A nanobody against a Streptomyces acyl carrier protein

Target, the acyl carrier protein: MPHYRAKEDHREMQPMSDCYEALAYQLTHSFSIPRKKITPSATLDDVGLDSLGVVELFLSLQEIWGIPLDEGQVTPSLTIAQTATLIEKQLTAARGDTAP

Starting nanobody: QVQLQESGGGLVMTGGSLRLSCAVSGRTYLKYNVAWFRQAPGKEREFVSGMMWVRGTTYSADSVKDRFTISRDKTKNTVYLQMNSLKPEDTAVYYCAASFPFLPSSITDPSDMKYWGQGTQVTVSS

Structure prediction before any mutation:
Amino acid sequence: MPHYRAKEDHREMQPMSDCYEALAYQLTHSFSIPRKKITPSATLDDVGLDSLGVVELFLSLQEIWGIPLDEGQVTPSLTIAQTATLIEKQLTAARGDTAP
Amino acid sequence: QVQLQESGGGLVMTGGSLRLSCAVSGRTYLKYNVAWFRQAPGKEREFVSGMMWVRGTTYSADSVKDRFTISRDKTKNTVYLQMNSLKPEDTAVYYCAASFPFLPSSITDPSDMKYWGQGTQVTVSS
């Protein structure tokens, strides 16, 4: 199991799987980040997003994905997995108002 | 994680109308874009009409834009395709498909779709 990391949260991961995959697609297609650099444990900084890139990602999550995010919630030190979990948490918190 | 179920297909006379429905279900919080494609026997699957869910922007192929309208019911999580003035060349299996919300504004490429419905037959007779 060399590719597995222990997760602190033991909840079912299926919704986070789509959120992770969608995030990976955006990093690849919008930010030209090689897919091989995108792993759950890599940070946004590790994959090559500078401060401007992180701001651009945050705005995309807000405006294109429709996610209610506050300034500063997405930072270069978040891992890809942590960013996907943040996205899921915000979508779950807003489910009564914005559920599709 | 997401299932798409089409309904509303059938047999109709030239000049008639049908309304297709695409019910989106499953454990999903992402606001997927939804598009309709169709495939006639011996032909490639082609884009018909699509909707960017968050912005509400719609797109339709030139061949149908004057006759087909895409719409949604947010409370039922359902997308509709109203097809008016149907012609025999509209005969096909119609599929709904869903893509991630951040993908390029082009929702006309089947290779960008993450989830597909099973399809519903529309047959337009003379």
């Amino acid at each position: 199991m060399p590719h597995y990391r222990a997760k602190e949260d033991h909840r079912e991961m299926q919704p986070m799987s789509d959120c992770y995959e969608a995030l990976a697609y955006q990093l690849t297609h919008s930010f030209s980040i090689p897919r091989k650099k995108i792993t759950p444990s890599a940070t946004l900084d590790d994959v090559g997003l500078d401060s401007l890139g992180v701001v651009e990602l945050f705005l995309s999550l807000q405006e294109i994905w429709g996610i209610p995010l506050d300034e500063g919630q997405v930072t270069p030190s978040l891992t890809i997995a942590q960013t996907a979990t943040l996205i899921e948490k915000q979508l779950t918190a807003a489910r009564g108002d914005t559920a599709p | 994680q997401v299932q798409l179920q089409e309904s509303g297909g059938g047999l109709v006379m030239t000049g008639g109308s049908l309304r297709l429905s695409c019910a989106v279900s499953g454990r999903t919080y992402l606001k997927y874009n939804v598009a309709w494609f169709r495939q006639a026997p011996g032909k490639e699957r082609e884009f018909v009409s699509g909707m960017m869910w968050v912005r509400g922007t719609t797109y339709s192929a030139d061949s149908v834009k004057d006759r087909f309208t895409i719409s949604r019911d947010k409370t039922k999580n359902t997308v509709y395709l109203q097809m008016n003035s149907l012609k025999p060349e509209d005969t096909a299996v119609y599929y709904c498909a869903a893509s991630f919300p951040f993908l390029p504004s082009s929702i006309t490429d089947p290779s960008d779709m993450k989830y597909w419905g099973q399809g519903t037959q529309v047959t337009v007779s003379s």

The site is mostly helical, taking in target residues S17 to Q26, E63 to I67, and E88 to R95. It mixes acidic side chains such as D18 and E21 with greasy ones such as Y25, W65 and L91. Residues are numbered sequentially along each chain, without an antibody scheme. All structures and effects on binding here are computed estimates, and none has been measured. Each variant is built on and compared with the reference, the best design so far.

The first variant makes F100L and F102G in CDR3. F100 lies against target D18, E21, A22 and Y25, and F102 against target A22, Y25, Q26 and W65. Compared with the starting design, it shows a predicted gain in affinity and becomes the reference. L100 keeps all but the Y25 contact, and the G102 backbone hydrogen-bonds to target Q26. The pose shifts: binder P101 loses target W65, while binder Y29 and the L30 backbone gain hydrogen bonds to target E88 and W65. Removing two rings may let the nanobody settle better, though neither mutation can be credited alone.

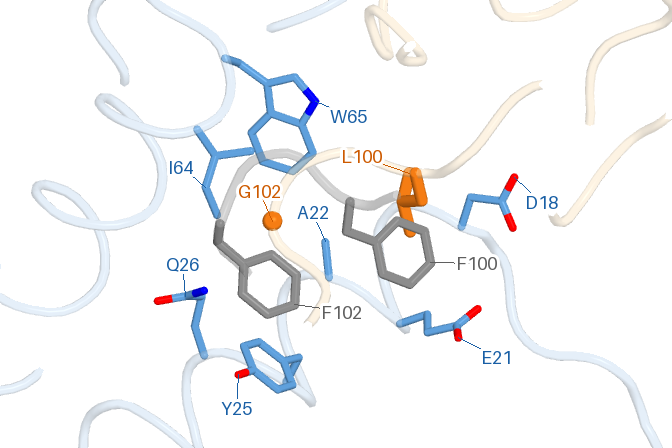
F100L and F102G near target D18, A22, Y25 and Q26, with old side chains gray, new ones orange and target residues blue. In every panel, a dashed line is a polar contact in that particular model; the text follows the consensus of the predictions, so the two can differ.

Next come L30Y in CDR1 and K114H in CDR3. L30 touches target C19 and W65, and K114 forms salt bridges with target D18 and E21. In terms of binding, the pair presumably makes the nanobody far inferior to the reference. No reliable pose emerges. Histidine is shorter than lysine and mostly uncharged, and tyrosine may crowd position 30, so either could be responsible.

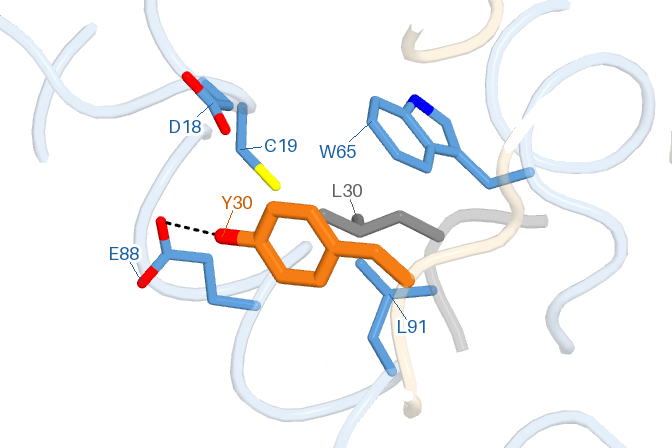
L30Y beside target C19, W65 and L91.

R27K changes a CDR1 arginine that forms a salt bridge with target E88. For binding, it is predicted to be beneficial, and it is carried forward. Lysine makes the same bridge, so the contacts do not explain the gain.

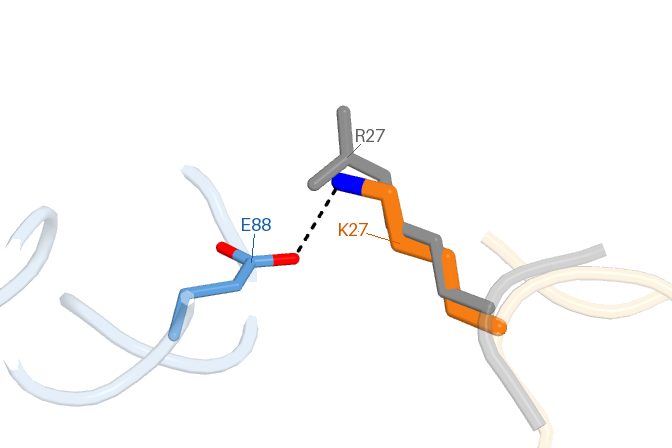
R27K beside target E88.

P104V replaces a CDR3 proline resting against target Y25. This variant's interface is modelled to bind worse, and the reference stands. Valine finds no lasting contact, and binder L103 loses target A22, which suggests that this stretch of loop sits less snugly.

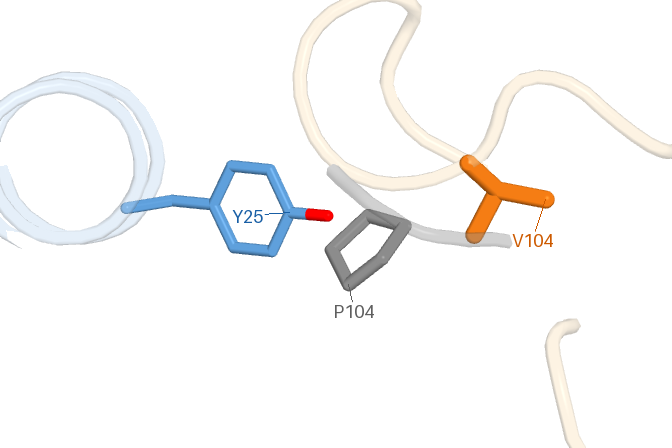
P104V beside target Y25.

S106G alters a CDR3 serine with no persistent target contact. Compared with the reference, it shows essentially no change in predicted affinity and is not adopted. Glycine makes no lasting contact either, consistent with a position outside the interface.

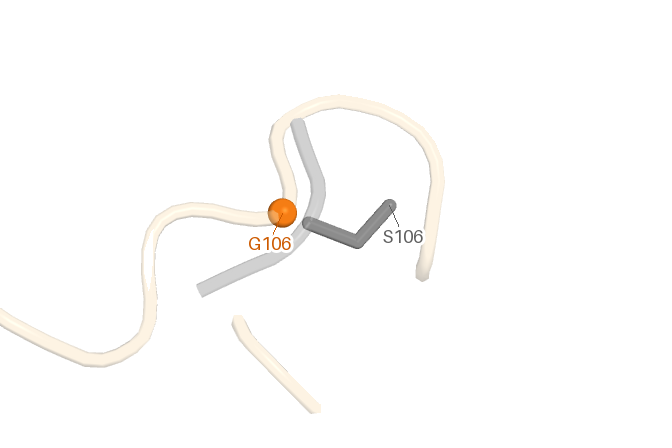
S106G, with no target residue near enough to draw.

Y29S, Y32T and L100Y come together. In CDR1, Y29 hydrogen-bonds to target E88 and lies along L91 and R95, while Y32 hydrogen-bonds to target D18, which binder L100 also touches. The trio presumably makes a far poorer binder than the reference. It cannot be placed on the target with confidence. Small polar residues probably cannot cover what the two tyrosines did, but the new ring at 100 may contribute too.

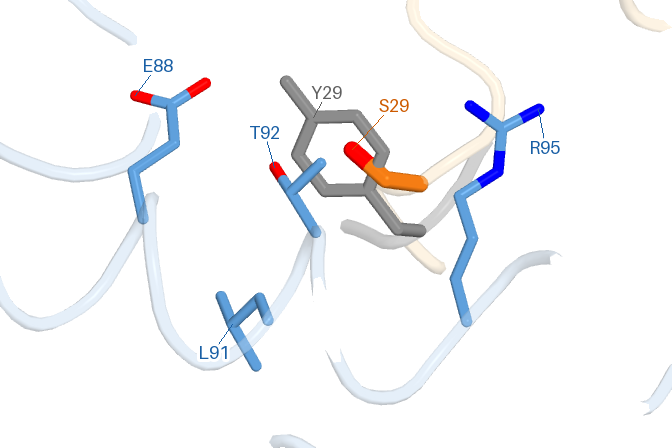
Y29S, laid onto the earlier design's pose, with target E88, L91, T92 and R95.

Y115W changes a CDR3 tyrosine that also touches and hydrogen-bonds to target D18. For binding, it is predicted to be strongly detrimental and is dropped. The pose becomes uncertain. Tryptophan is larger and lacks the hydroxyl, so it likely cannot meet the aspartate in the same way.

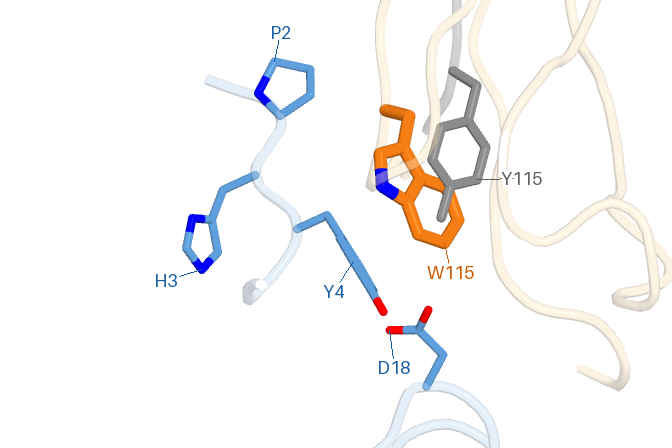
Y115W with target P2, H3, Y4 and D18.

Another variant combines M52N in CDR2 with P104K and S106G. Of the old residues, only P104 steadily touches the target, at Y25. The interface is modelled to bind better, and all three mutations enter the reference. The K104 backbone hydrogen-bonds to target Y25, while N52 and G106 make no lasting contact. Binder Y29, L30 and L100 gain contact with target T92, C19 and E21 respectively, though binder L30 no longer nestles against target W65 and binder L103 leaves target A22. Unlike proline, lysine has a backbone NH, but so did valine, so that alone is no explanation. S106G was neutral by itself, and the other two remain unseparated.

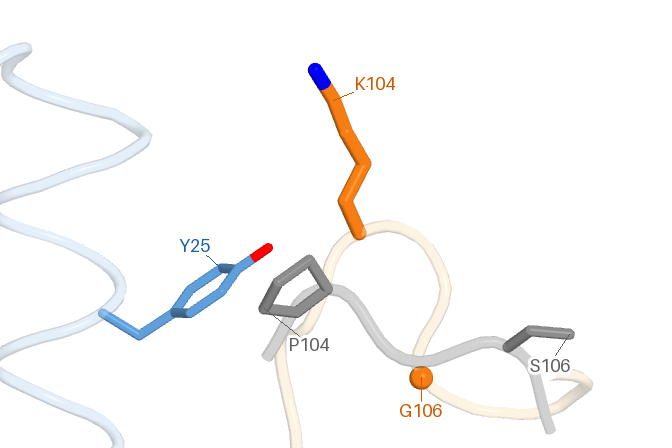
P104K and S106G, with target Y25.

Y32F and G102R alter two hydrogen-bonding residues, Y32 bound to target D18 and G102 to target Q26. Compared with the reference, the variant shows a large predicted loss of affinity. It has no dependable pose. Phenylalanine lacks the hydroxyl that suits an aspartate, and arginine adds bulk where the backbone approaches the target; either might be enough.

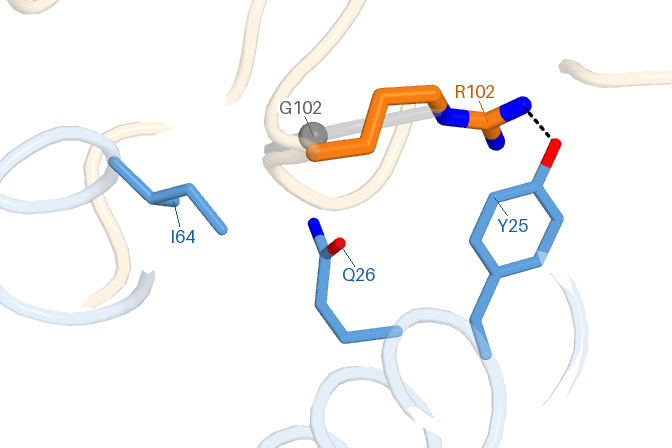
G102R near target Y25, Q26 and I64.

P101G removes a CDR3 proline that, in the current reference, sits against target I64 and W65. It presumably leaves the nanobody far inferior at binding. The pose is no longer well defined. Glycine gives up both a nonpolar surface and proline's stiffness, and beside G102 it may leave the loop too floppy.

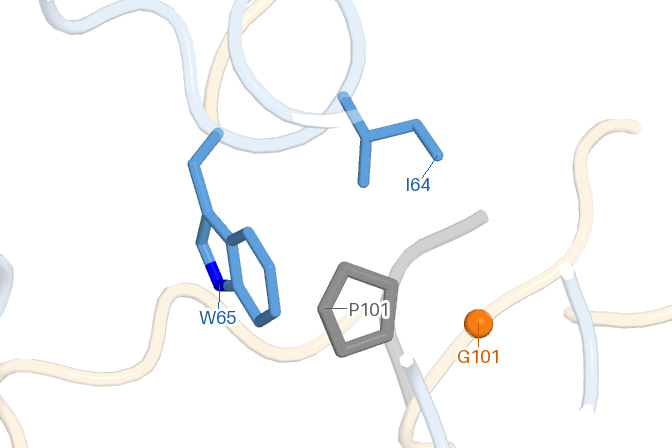
P101G, laid onto the earlier design's pose, with target I64 and W65.

Y32R changes only the tyrosine that touches and hydrogen-bonds to target D18. For binding, it is predicted to be severely detrimental. No trustworthy pose results. Arginine can pair with aspartate, but complementary charge apparently does not replace the shape and reach of a ring tipped with a hydroxyl.

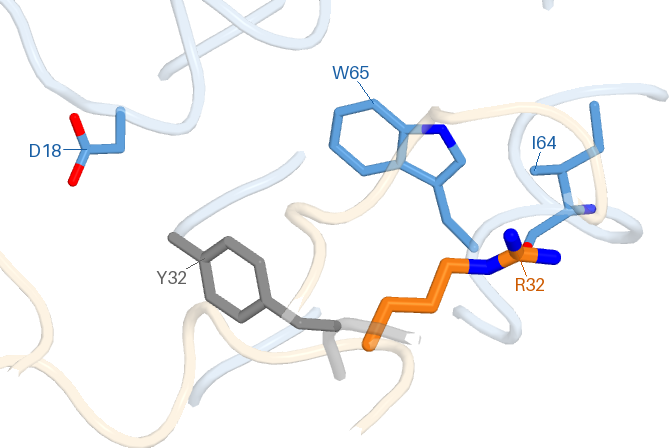
Y32R near target D18, I64 and W65.

Y29G and G102Y take a ring from one loop and add one to another. Y29 spans target E88, L91, T92 and R95, and G102 bonds to target Q26. This interface is modelled to bind much worse. G29 only grazes target I67, L91 and R95, while Y102 lies against target A22, Y25 and Q26 without the backbone bond. The pose shifts, giving binder L30 more contacts and taking binder Q1 off target S17 and D18. The new contacts seemingly cannot repay those lost.

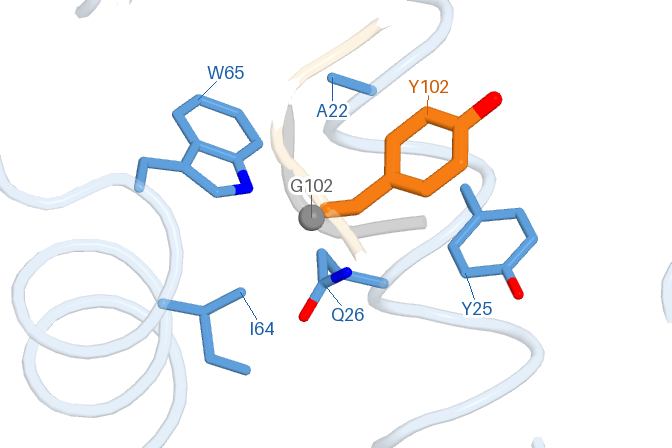
G102Y near target A22, Y25, Q26 and W65.

P101N and L103N change CDR3 residues that touch the target at I64 and W65, and at Y25, respectively. Compared with the reference, the variant shows a steep fall in predicted affinity. Its placement is unreliable. Polar amides are probably poor partners for these hydrophobic side chains, though the two effects cannot be separated.

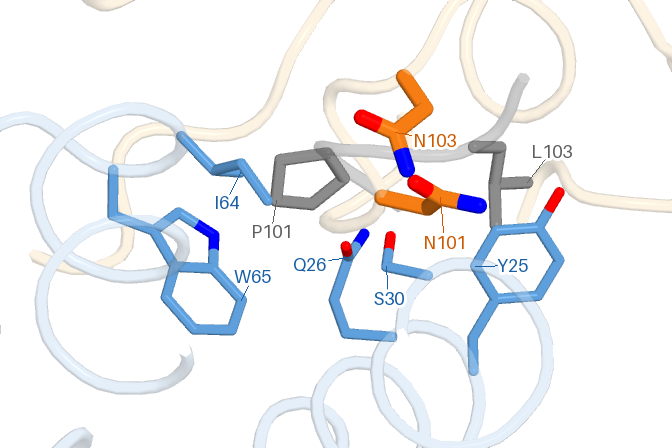
P101N and L103N near target Y25, I64 and W65.

G102F, K104P and G106S restore three starting residues. The G102 and K104 backbones hydrogen-bond to target Q26 and Y25, while G106 has no steady contact. The reversions presumably make the binder far inferior to the reference. F102 touches target E21, A22, Y25 and I64, P104 rests on target Y25, S106 stays clear, and binder L30 regains close contact with target W65. Both backbone bonds are gone, suggesting they are worth more here than added hydrophobic contact.

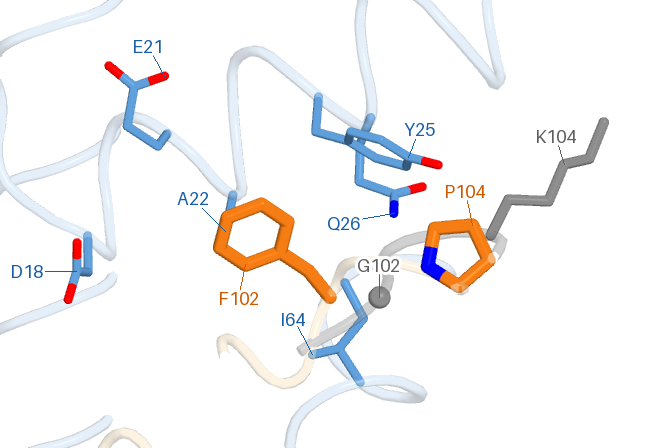
G102F and K104P near target E21, A22, Y25, Q26 and I64.

Y29F is paired with R55K in CDR2. Y29 hydrogen-bonds to target E88 within its broader patch, and R55 forms a salt bridge with target E63. For binding, the pair is predicted to be about neutral, and the reference stays. F29 still covers target E88, L91, T92 and R95 without the hydrogen bond, and K55 loses the bridge. Unless opposing effects cancel, neither polar link matters much, and the ring is probably what counts at 29.

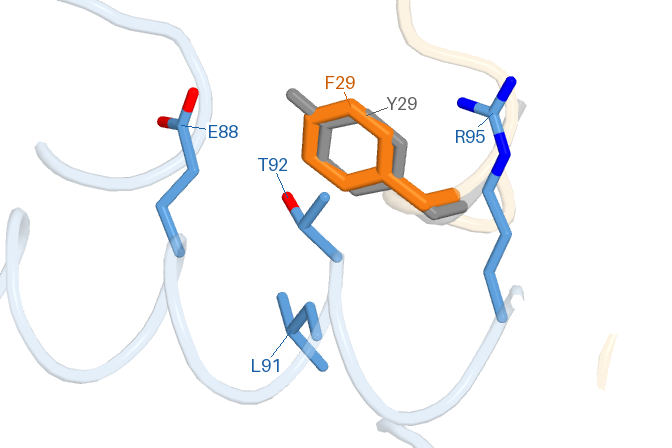
Y29F against target E88, L91, T92 and R95.

L30I changes the leucine that touches target C19 and hydrogen-bonds through its backbone to target W65. The interface is modelled to bind worse, so the mutation is not kept. I30 retains C19 but loses the bond, binder K31 loses target W65, and binder P101 loses target I64. New links from binder K74 and K114 to target P100 and E21 do not make up for this. Isoleucine branches next to the backbone, which may disturb the loop's fit against target W65.

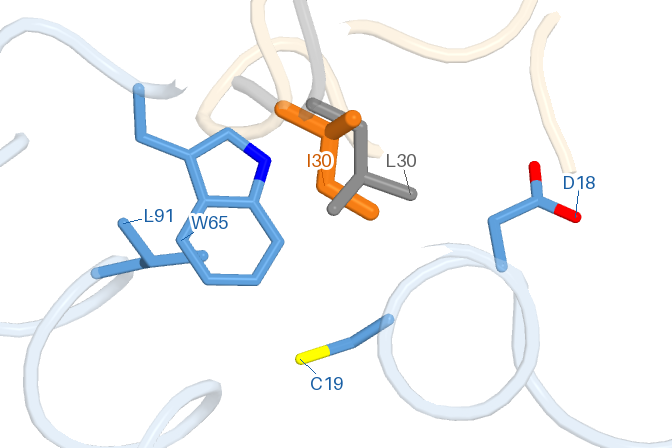
L30I near target D18, C19, W65 and L91.

The best design overall carries R27K, M52N, F100L, F102G, P104K and S106G. It is predicted to bind far better than the start, with a confidently modelled interface.

Its sequence: QVQLQESGGGLVMTGGSLRLSCAVSGKTYLKYNVAWFRQAPGKEREFVSGMNWVRGTTYSADSVKDRFTISRDKTKNTVYLQMNSLKPEDTAVYYCAASLPGLKSGITDPSDMKYWGQGTQVTVSS

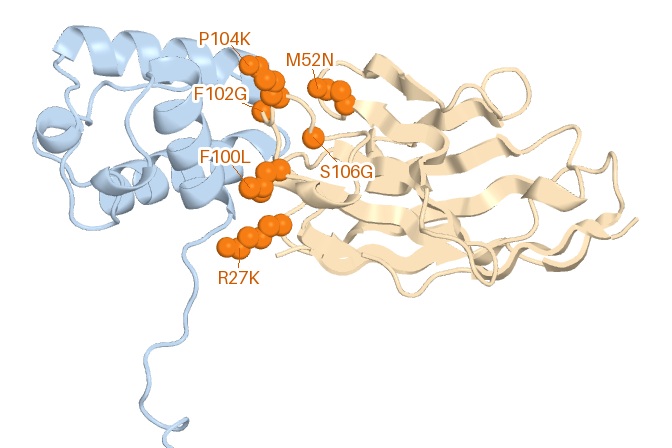
The final complex, with the target pale blue, the binder pale orange and side chains that differ from the start as orange spheres.

The predictions favor a binder that surrounds target D18 with tyrosines at 32 and 115 and a lysine at 114. They favor an aromatic ring at 29 across target E88 to R95, with lysine at 27 pairing with target E88. Around target C19, I64 and W65, leucine at 30 and proline at 101 fare best. Along target E21 to Q26, the preferred CDR3 has leucines at 100 and 103, with glycine at 102 and lysine at 104 making backbone hydrogen bonds, although much of this evidence comes from combined mutations. Position 106, the Y29 hydroxyl and the R55 salt bridge appear to matter little. The predictions argue against replacing the tyrosines at 32 or 115, small residues at 29, bulk at 102, isoleucine at 30, valine at 104, and a flexible or polar substitute for P101.